# Nanobody design against a Curtobacterium PASTA domain-containing protein

The nanobody covers a surface built mostly from β-strands, where aromatic and aliphatic side chains lie among charged and polar ones, with loops at the margins. This surface belongs to a PASTA domain-containing protein from Curtobacterium sp. 9128, and the sequence used may be a single domain of it.

Target sequence: MPVKAARSQAESEFKTVVALAPGTWPDGVPAPVPNDCTVEGRKGVQFTCFVEADAPDDPKRLANDAKKHWTDQGYELTETEKHIDEATGAIYAVVAKADGKPSASMSASKIRAHVYVNSICVPGDPDEYR

Starting nanobody (VHH): QVQLVESGGGLVQAGGSLRLSCAASGITVSSYIMGWYRQAPGKERELVAGIIQGSSSAYYADSVKGRFTISRDNAKNTVYLQMNSLKPEDTAVYYCAAYKPDDFLGEYWGQGTQVTVSS

Folding the sequences together gives this model.
């Protein structure tokens, strides 16, 4: 897959997940960040899309809506519920993976939420896209 | 075994500056999304600043934009928060946190460092 196609695939998934919860996420989607990776023993590039929101109203629902979306897309899911301390409370997280698709995750607690999407790793030099 | 150790907190007068450090072991900070959070007494923990893995892309809470700068020194495996033009409302315990892109279930927190800004 060409580098720009891998970036666009991750951006498209990221925007779709953000759109599941209108009003939750900050205005303006950050540009994807190129990162180092290795593909078949060669230098590769992958693109990270990331956004954080403060104090979501319903962290469990946010995670469950993302879970439903990725289930409908054929992703294999790993879910967790963790309790780190009283200030954070419960953290609901969903990690979604499928061959040939961007990896994705949603994590939400009463203090914050994250959407993270990482493109597939393709041959290329991250420095050319910085 | 992952450890995040914050330092550089203290007492400072309004208008002053402090630089917080978050020294990491057991992880490579350039491979994580690193963040600074704060919690004032009786308030919920809130984002202050974050820096995306593999780059210098940073994001900030509105209340600190233009006053605070997050940075990363990969050689020292350390993340910094430069805090300028400090206000009494910046008084809080400041926490460093790390979030792994490839293992989203991985989340680590430091123990915090106290920042007190006097009038």
């Amino acid at each position: 897959m060409p580098v720009k196609a891998a970036r666009s695939q991750a951006e498209s998934e990221f925007k779709t997940v953000v759109a599941l919860a209108p009003g939750t996420w900050p205005d303006g989607v950050p540009a994807p960040v190129p990162n180092d990776c290795t593909v078949e023993g060669r230098k590769g590039v992958q693109f990270t899309c990331f956004v954080e929101a403060d104090a979501p109203d319903d962290p469990k629902r946010l995670a469950n809506d993302a879970k439903k979306h990725w289930t409908d897309q054929g992703y294999e899911l790993t879910e967790t519920e963790k309790h780190i301390d009283e200030a954070t409370g419960a953290i609901y997280a969903v990690v979604a993976k499928a061959d040939g698709k961007p990896s994705a995750s949603m994590s939400a607690s009463k203090i914050r939420a994250h959407v993270y999407v990482n493109s597939i790793c393709v041959p290329g030099d991250p420095d050319e896209y910085r | 075994q992952v450890q995040l150790v914050e330092s550089g907190g203290g007492l400072v007068q309004a208008g002053g500056s402090l630089r917080l450090s978050c020294a990491a072991s057991g992880i490579t900070v350039s491979s994580y999304i690193m963040g600074w959070y704060r919690q004032a007494p009786g308030k919920e923990r809130e984002l202050v600043a974050g820096i995306i893995q593999g780059s210098s892309s940073a994001y900030y809470a509105d209340s600190v934009k233009g006053r605070f700068t997050i940075s990363r020194d990969n050689a020292k495996n350390t993340v910094y928060l430069q805090m300028n033009s400090l206000k009494p409302e910046d008084t809080a315990v400041y926490y460093c946190a790390a979030y792994k892109p490839d293992d989203f279930l991985g989340e680590y927190w430091g123990q915090g460092t106290q920042v007190t800004v006097s009038s």

All structures here are models, and every effect on binding is predicted from them rather than measured. Residues are numbered sequentially along each chain, not by an antibody scheme. Each round makes a replacement in the template, the best design so far, and is compared with it.

## CDR3 and CDR2 on the target's strands

Round 1 makes Phe104Ile in CDR3, and predicted affinity rises. The phenylalanine rests on target Val95, whereas the isoleucine lies against target Thr80, so a compact, branched side chain may suit these strands better. The gain comes although binder Arg45, Ile52 and Gln53 lose contacts with target Asp85, Val33 and Thr48, respectively. Ile104 enters the template.

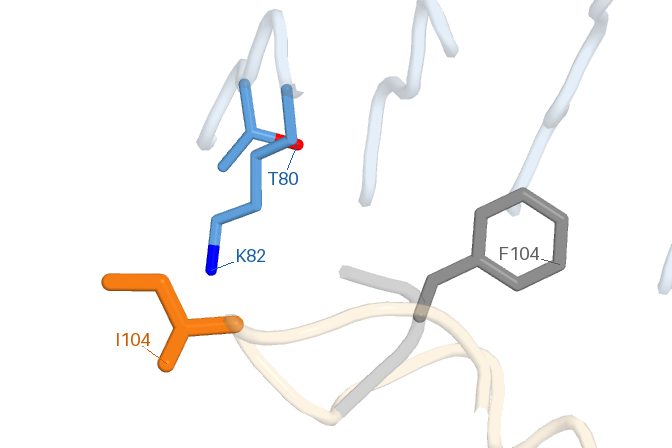
Phe104Ile near target Thr80 and Lys82, with the old side chain in gray (overlaid on the new pose), the new one in orange and target residues in blue. Throughout, dashed lines are the polar contacts of just the one model drawn; the description keeps to bonds found in a majority of the models.

Round 2 tries Tyr59Gln in CDR2, which underperforms badly in silico. The tyrosine packs against target Phe50 and Glu52 and hydrogen-bonds to the latter. Glutamine only grazes them, probably for want of a broad ring, and binder Leu47 loses its backbone hydrogen bond to target Asp54.

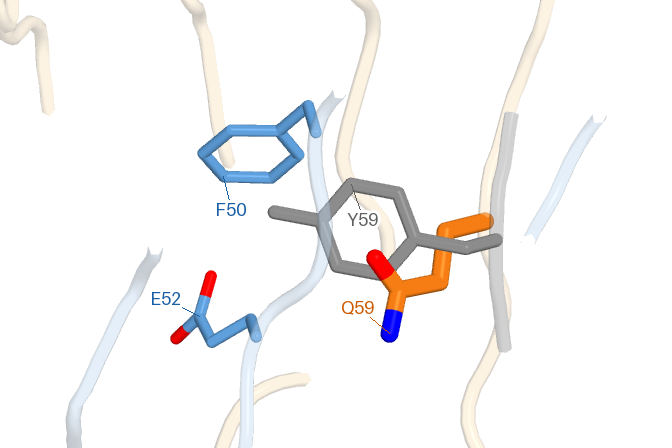
Tyr59Gln beside target Phe50 and Glu52.

In round 3, Leu105His in CDR3 leaves predicted affinity about level. Leucine just brushes target Lys82, while histidine adds a backbone hydrogen bond to it. That bond brings no evident benefit, and the template keeps leucine.

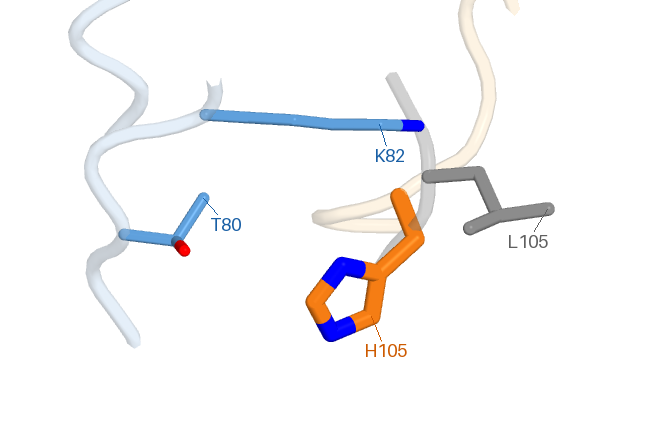
Leu105His with target Thr80 and Lys82.

Tyr59Leu, in round 4, is computed to be strongly unfavorable. No reliable pose emerges, so the new contacts are unknown. Leucine is hydrophobic but has neither the flat ring that meets target Phe50 nor the hydroxyl for target Glu52, which may explain the loss.

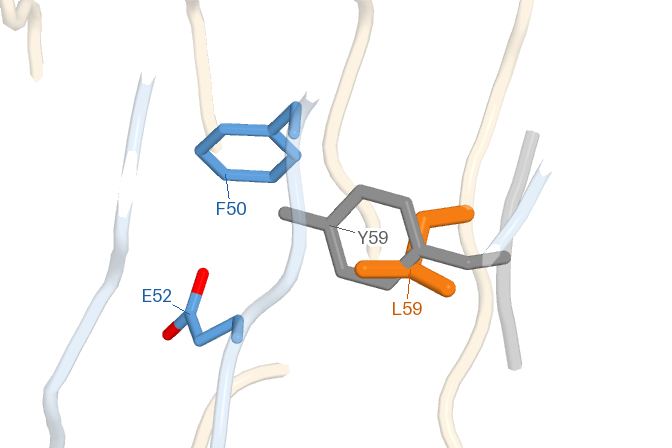
Tyr59Leu near target Phe50 and Glu52.

With Gln53Ser in CDR2, in round 5, predicted affinity falls. Glutamine hydrogen-bonds to target Tyr116, but serine makes only glancing contact with it and with target Asn35. The smaller side chain probably lacks the reach.

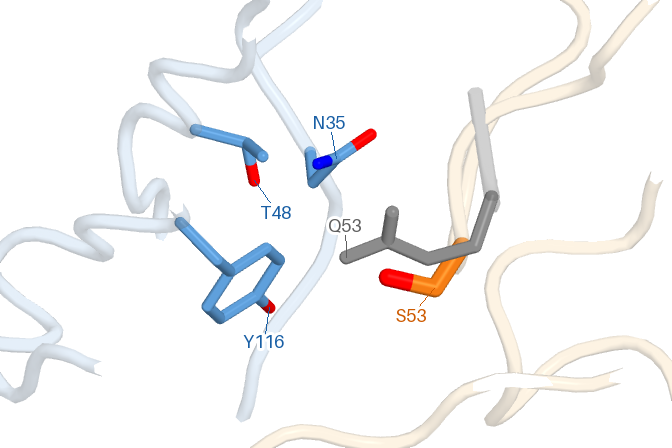
Gln53Ser among target Asn35, Thr48 and Tyr116.

## The region around target Glu52, Arg112 and Tyr116

Round 6 introduces Tyr99Arg in CDR3, with little change in computed binding. Tyrosine packs on target Ser107 and His114. Arginine packs on target Arg112 and His114, hydrogen-bonds to the histidine and forms a salt bridge with target Glu52. Its charge also sits close to that of Arg112, and repulsion may cancel the gains. Tyrosine stays.

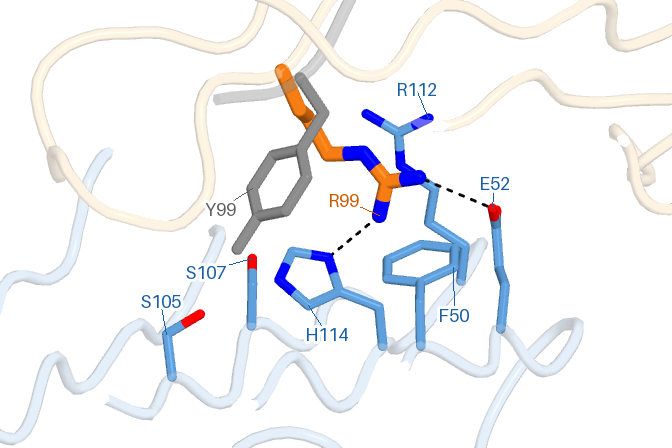
Tyr99Arg with target Phe50, Glu52, Arg112 and His114.

Glu107Tyr in CDR3, in round 7, is predicted to diminish binding sharply. The binder's glutamate lies against target Ile84 and Ile91 and forms a salt bridge with target Arg112. Tyrosine packs on Ile91 and Arg112 and hydrogen-bonds to Arg112 and target Ser107, while binder Tyr37 stops packing on target Glu52. Neutral contacts apparently cannot make up for the charge pair.

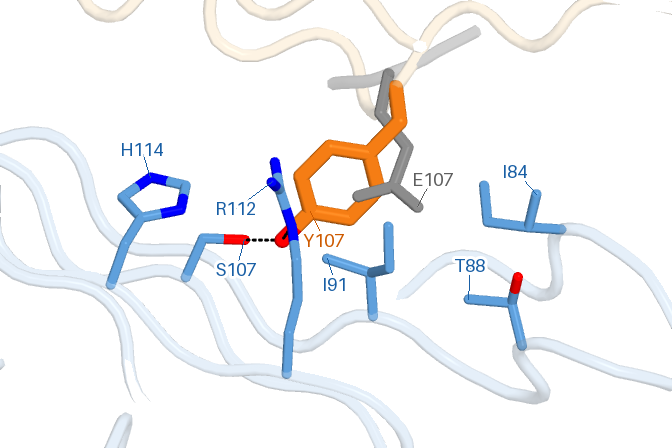
Glu107Tyr among target Ile84, Ile91, Ser107 and Arg112.

Round 8 places Pro101Arg in CDR3, and predicted affinity drops steeply. Proline sits against target Tyr116, and the arginine variant yields no trustworthy pose. Losing a compact ring that both packs and stiffens the loop is a plausible cause.

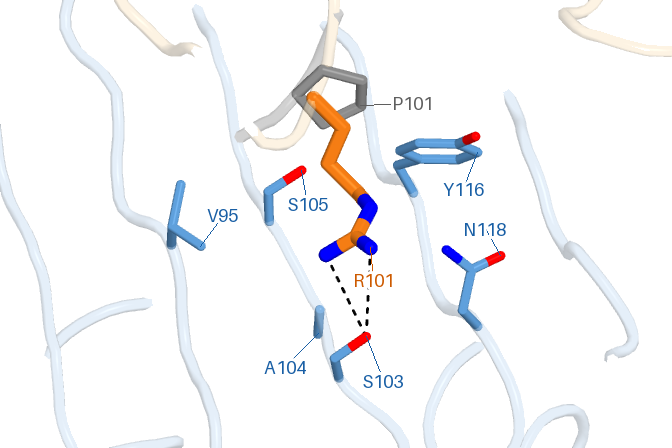
Pro101Arg near target Ser105 and Tyr116.

Tyr59Arg, in round 9, greatly underperforms the template in silico. Arginine packs on target Glu52 and forms a salt bridge with it, but gives up the tyrosine's contact with target Phe50. Binder Trp109 gains packing on target Ile84, while binder Leu47 again loses its bond to target Asp54. Together, the glutamine, leucine and arginine variants suggest that position 59 needs an aromatic ring as well as a polar tip.

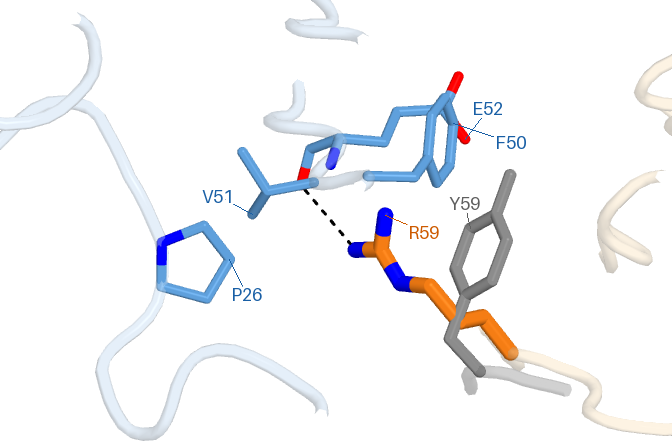
Tyr59Arg beside target Phe50, Val51 and Glu52.

In round 10, Ile33Leu in CDR1 is computed to be unfavorable. Both isomers pack on target Phe50, so the contacts do not explain the difference. The template keeps isoleucine.

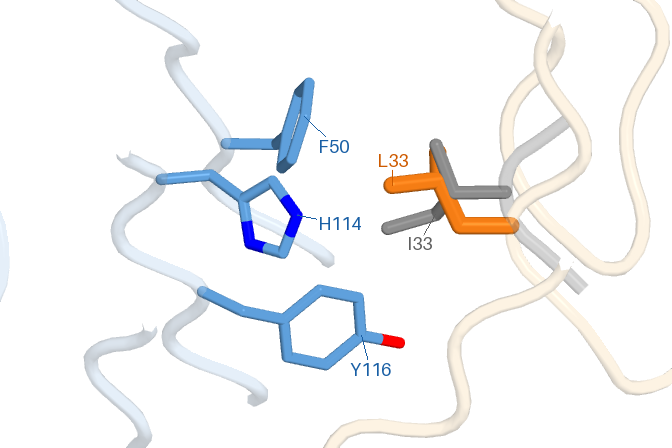
Ile33Leu with target Phe50, His114 and Tyr116.

Predicted affinity falls far with Glu107Gln in round 11. The variant has no dependable pose to inspect. Glutamine nearly matches glutamate in shape but cannot form the salt bridge with target Arg112, so this result, like that for tyrosine, points to a need for negative charge.

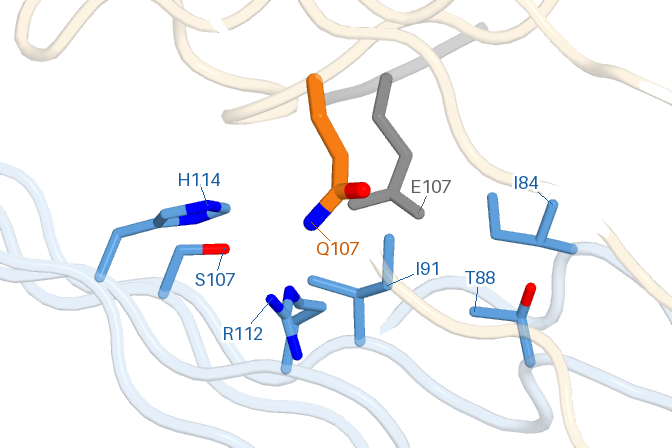
Glu107Gln near target Ile84, Ile91 and Arg112.

## CDR3 along the sheet

Round 12 makes Asp102Leu, which is predicted to boost binding. Aspartate only skims target Val95 and Lys97, whereas leucine settles on target Ser103, Ala104 and Tyr116. A nonpolar side chain probably covers this uncharged patch without the cost of stripping water from a carboxylate. Elsewhere, binder Trp109 gains packing on target Arg112, and binder Glu46 comes near the like-charged target Asp54. Leu102 joins Ile104 in the template.

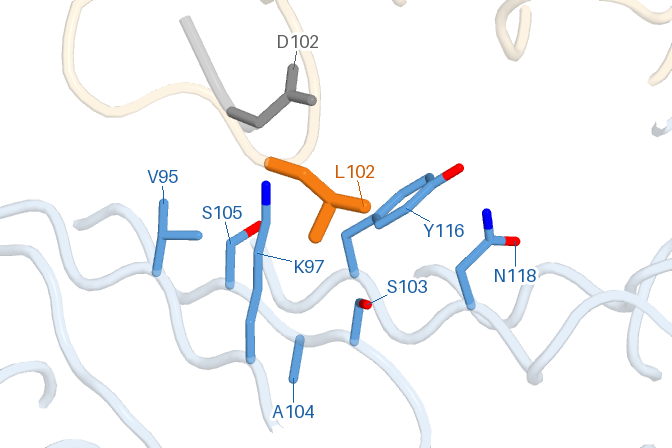
Asp102Leu with target Val95, Lys97, Ser103, Ala104 and Tyr116.

Ala97Trp, at the base of CDR3 in round 13, outperforms the template in silico. Alanine scarcely reaches target Arg112, while the large indole packs on target Glu52 and His114, apparently filling unused space. In CDR2, Ile52 gains packing on target Val33 and Thr48, and Gln53 regains its hydrogen bond to Thr48. Binder Tyr37 and Trp109 lose packing on target Glu52 and Arg112, respectively. Trp97 is carried forward.

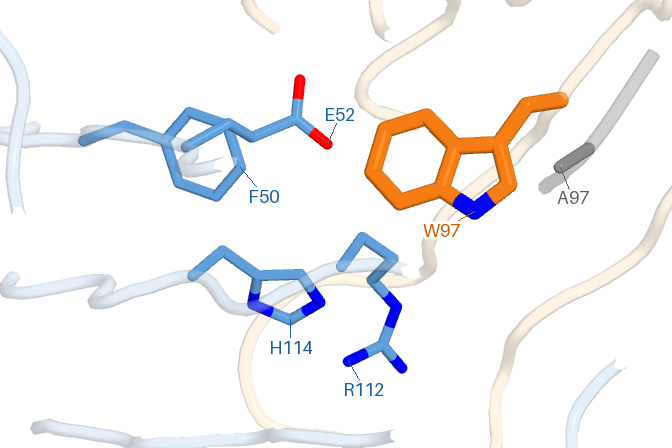
Ala97Trp among target Phe50, Glu52, Arg112 and His114.

In round 14, Gly106Asn is computed to be highly unfavorable. Glycine has no persistent contact with the target, and asparagine hardly meets target Lys82. Farther away, binder Leu47 loses its bond to target Asp54, binder Glu46 moves away from that residue, and binder Ser57 leaves target Val33. Local contacts do not explain the result, but glycine may allow a backbone shape that positions the loop.

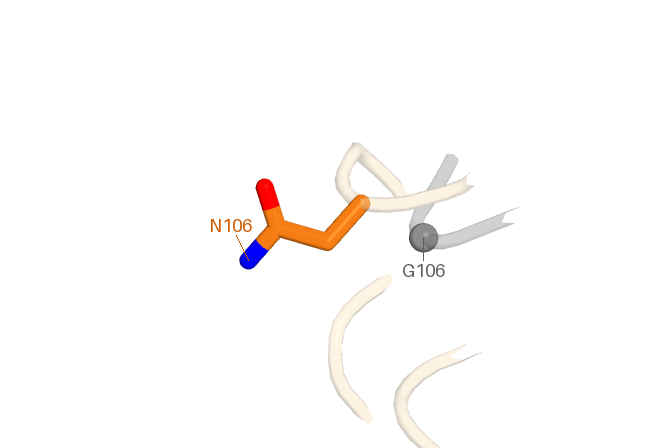
Gly106Asn, with no target residue close enough to be drawn.

## CDR2 near target Val33 and Thr48

Round 15 tests Gln53Asp, and predicted affinity falls heavily. Glutamine in this template hydrogen-bonds to target Thr48 and Tyr116, but aspartate keeps only the Tyr116 bond. Binder Pro101 gains a backbone hydrogen bond to target Ser105, while binder Ile52 leaves target Val33 and binder Glu46 and Leu47 part from target Asp54. As with serine, a shorter side chain seems a poor substitute for the long amide, and the added charge may cost more.

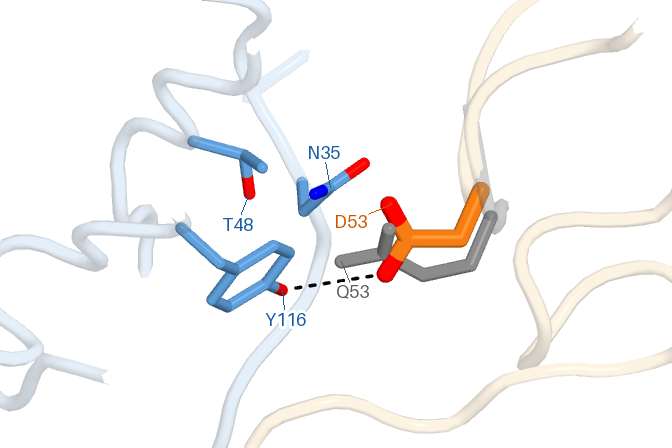
Gln53Asp among target Asn35, Thr48 and Tyr116.

Ala58Gly, in round 16, is computed to be roughly neutral. Neither residue makes lasting contact with the target. Binder Ser55 takes over from Ser57 on target Val33, and binder Ile52 and Gln53 lose their contacts with target Thr48, with no evident net effect. Alanine is retained.

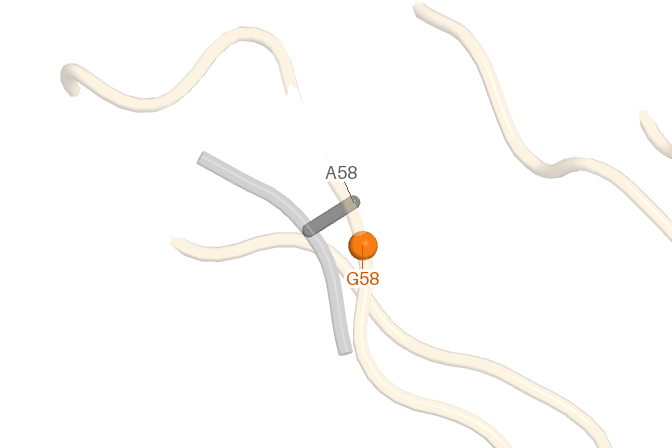
Ala58Gly, with no target residue near enough to be shown.

## The complete interface

The best design overall is Ala97Trp/Asp102Leu/Phe104Ile. It far outperforms the starting nanobody in silico, and its interface is modelled with confidence.

Final sequence: QVQLVESGGGLVQAGGSLRLSCAASGITVSSYIMGWYRQAPGKERELVAGIIQGSSSAYYADSVKGRFTISRDNAKNTVYLQMNSLKPEDTAVYYCWAYKPLDILGEYWGQGTQVTVSS

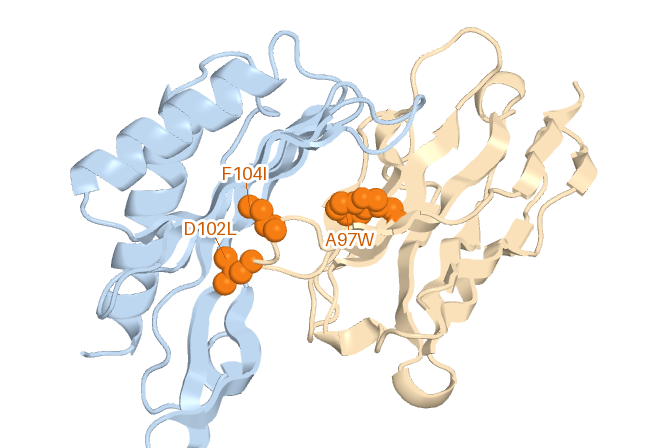
The final complex, with the target in pale blue, the binder in pale orange and the side chains of Ala97Trp/Asp102Leu/Phe104Ile as orange spheres.

## What the target wants

The predictions favor hydrophobic CDR3 side chains shaped to the sheet. Bulky Trp97 covers target Glu52 and His114, and Leu102 covers target Ser103, Ala104 and Tyr116. In the final model, branched Ile104 lies across target Thr78 to Thr80 and Ala93 to Val95.

They also favor keeping the starting anchors: aromatic Tyr59 on target Phe50 and Glu52, negatively charged Glu107 against target Arg112, and the long, neutral Gln53 reaching target Thr48 and Tyr116. Ile33 on target Phe50, Pro101 on target Tyr116 and Gly106 within CDR3 are each preferred to the one alternative tried. Binder positions 58, 99 and 105 tolerate their tested replacements without predicted gain.

The changes to avoid, according to the predictions, are removing the ring at binder position 59, neutralizing 107, shortening 53, and replacing Pro101 or Gly106 with a larger polar residue. A new salt bridge or hydrogen bond is not enough in itself, especially when it displaces good packing or brings like charges together.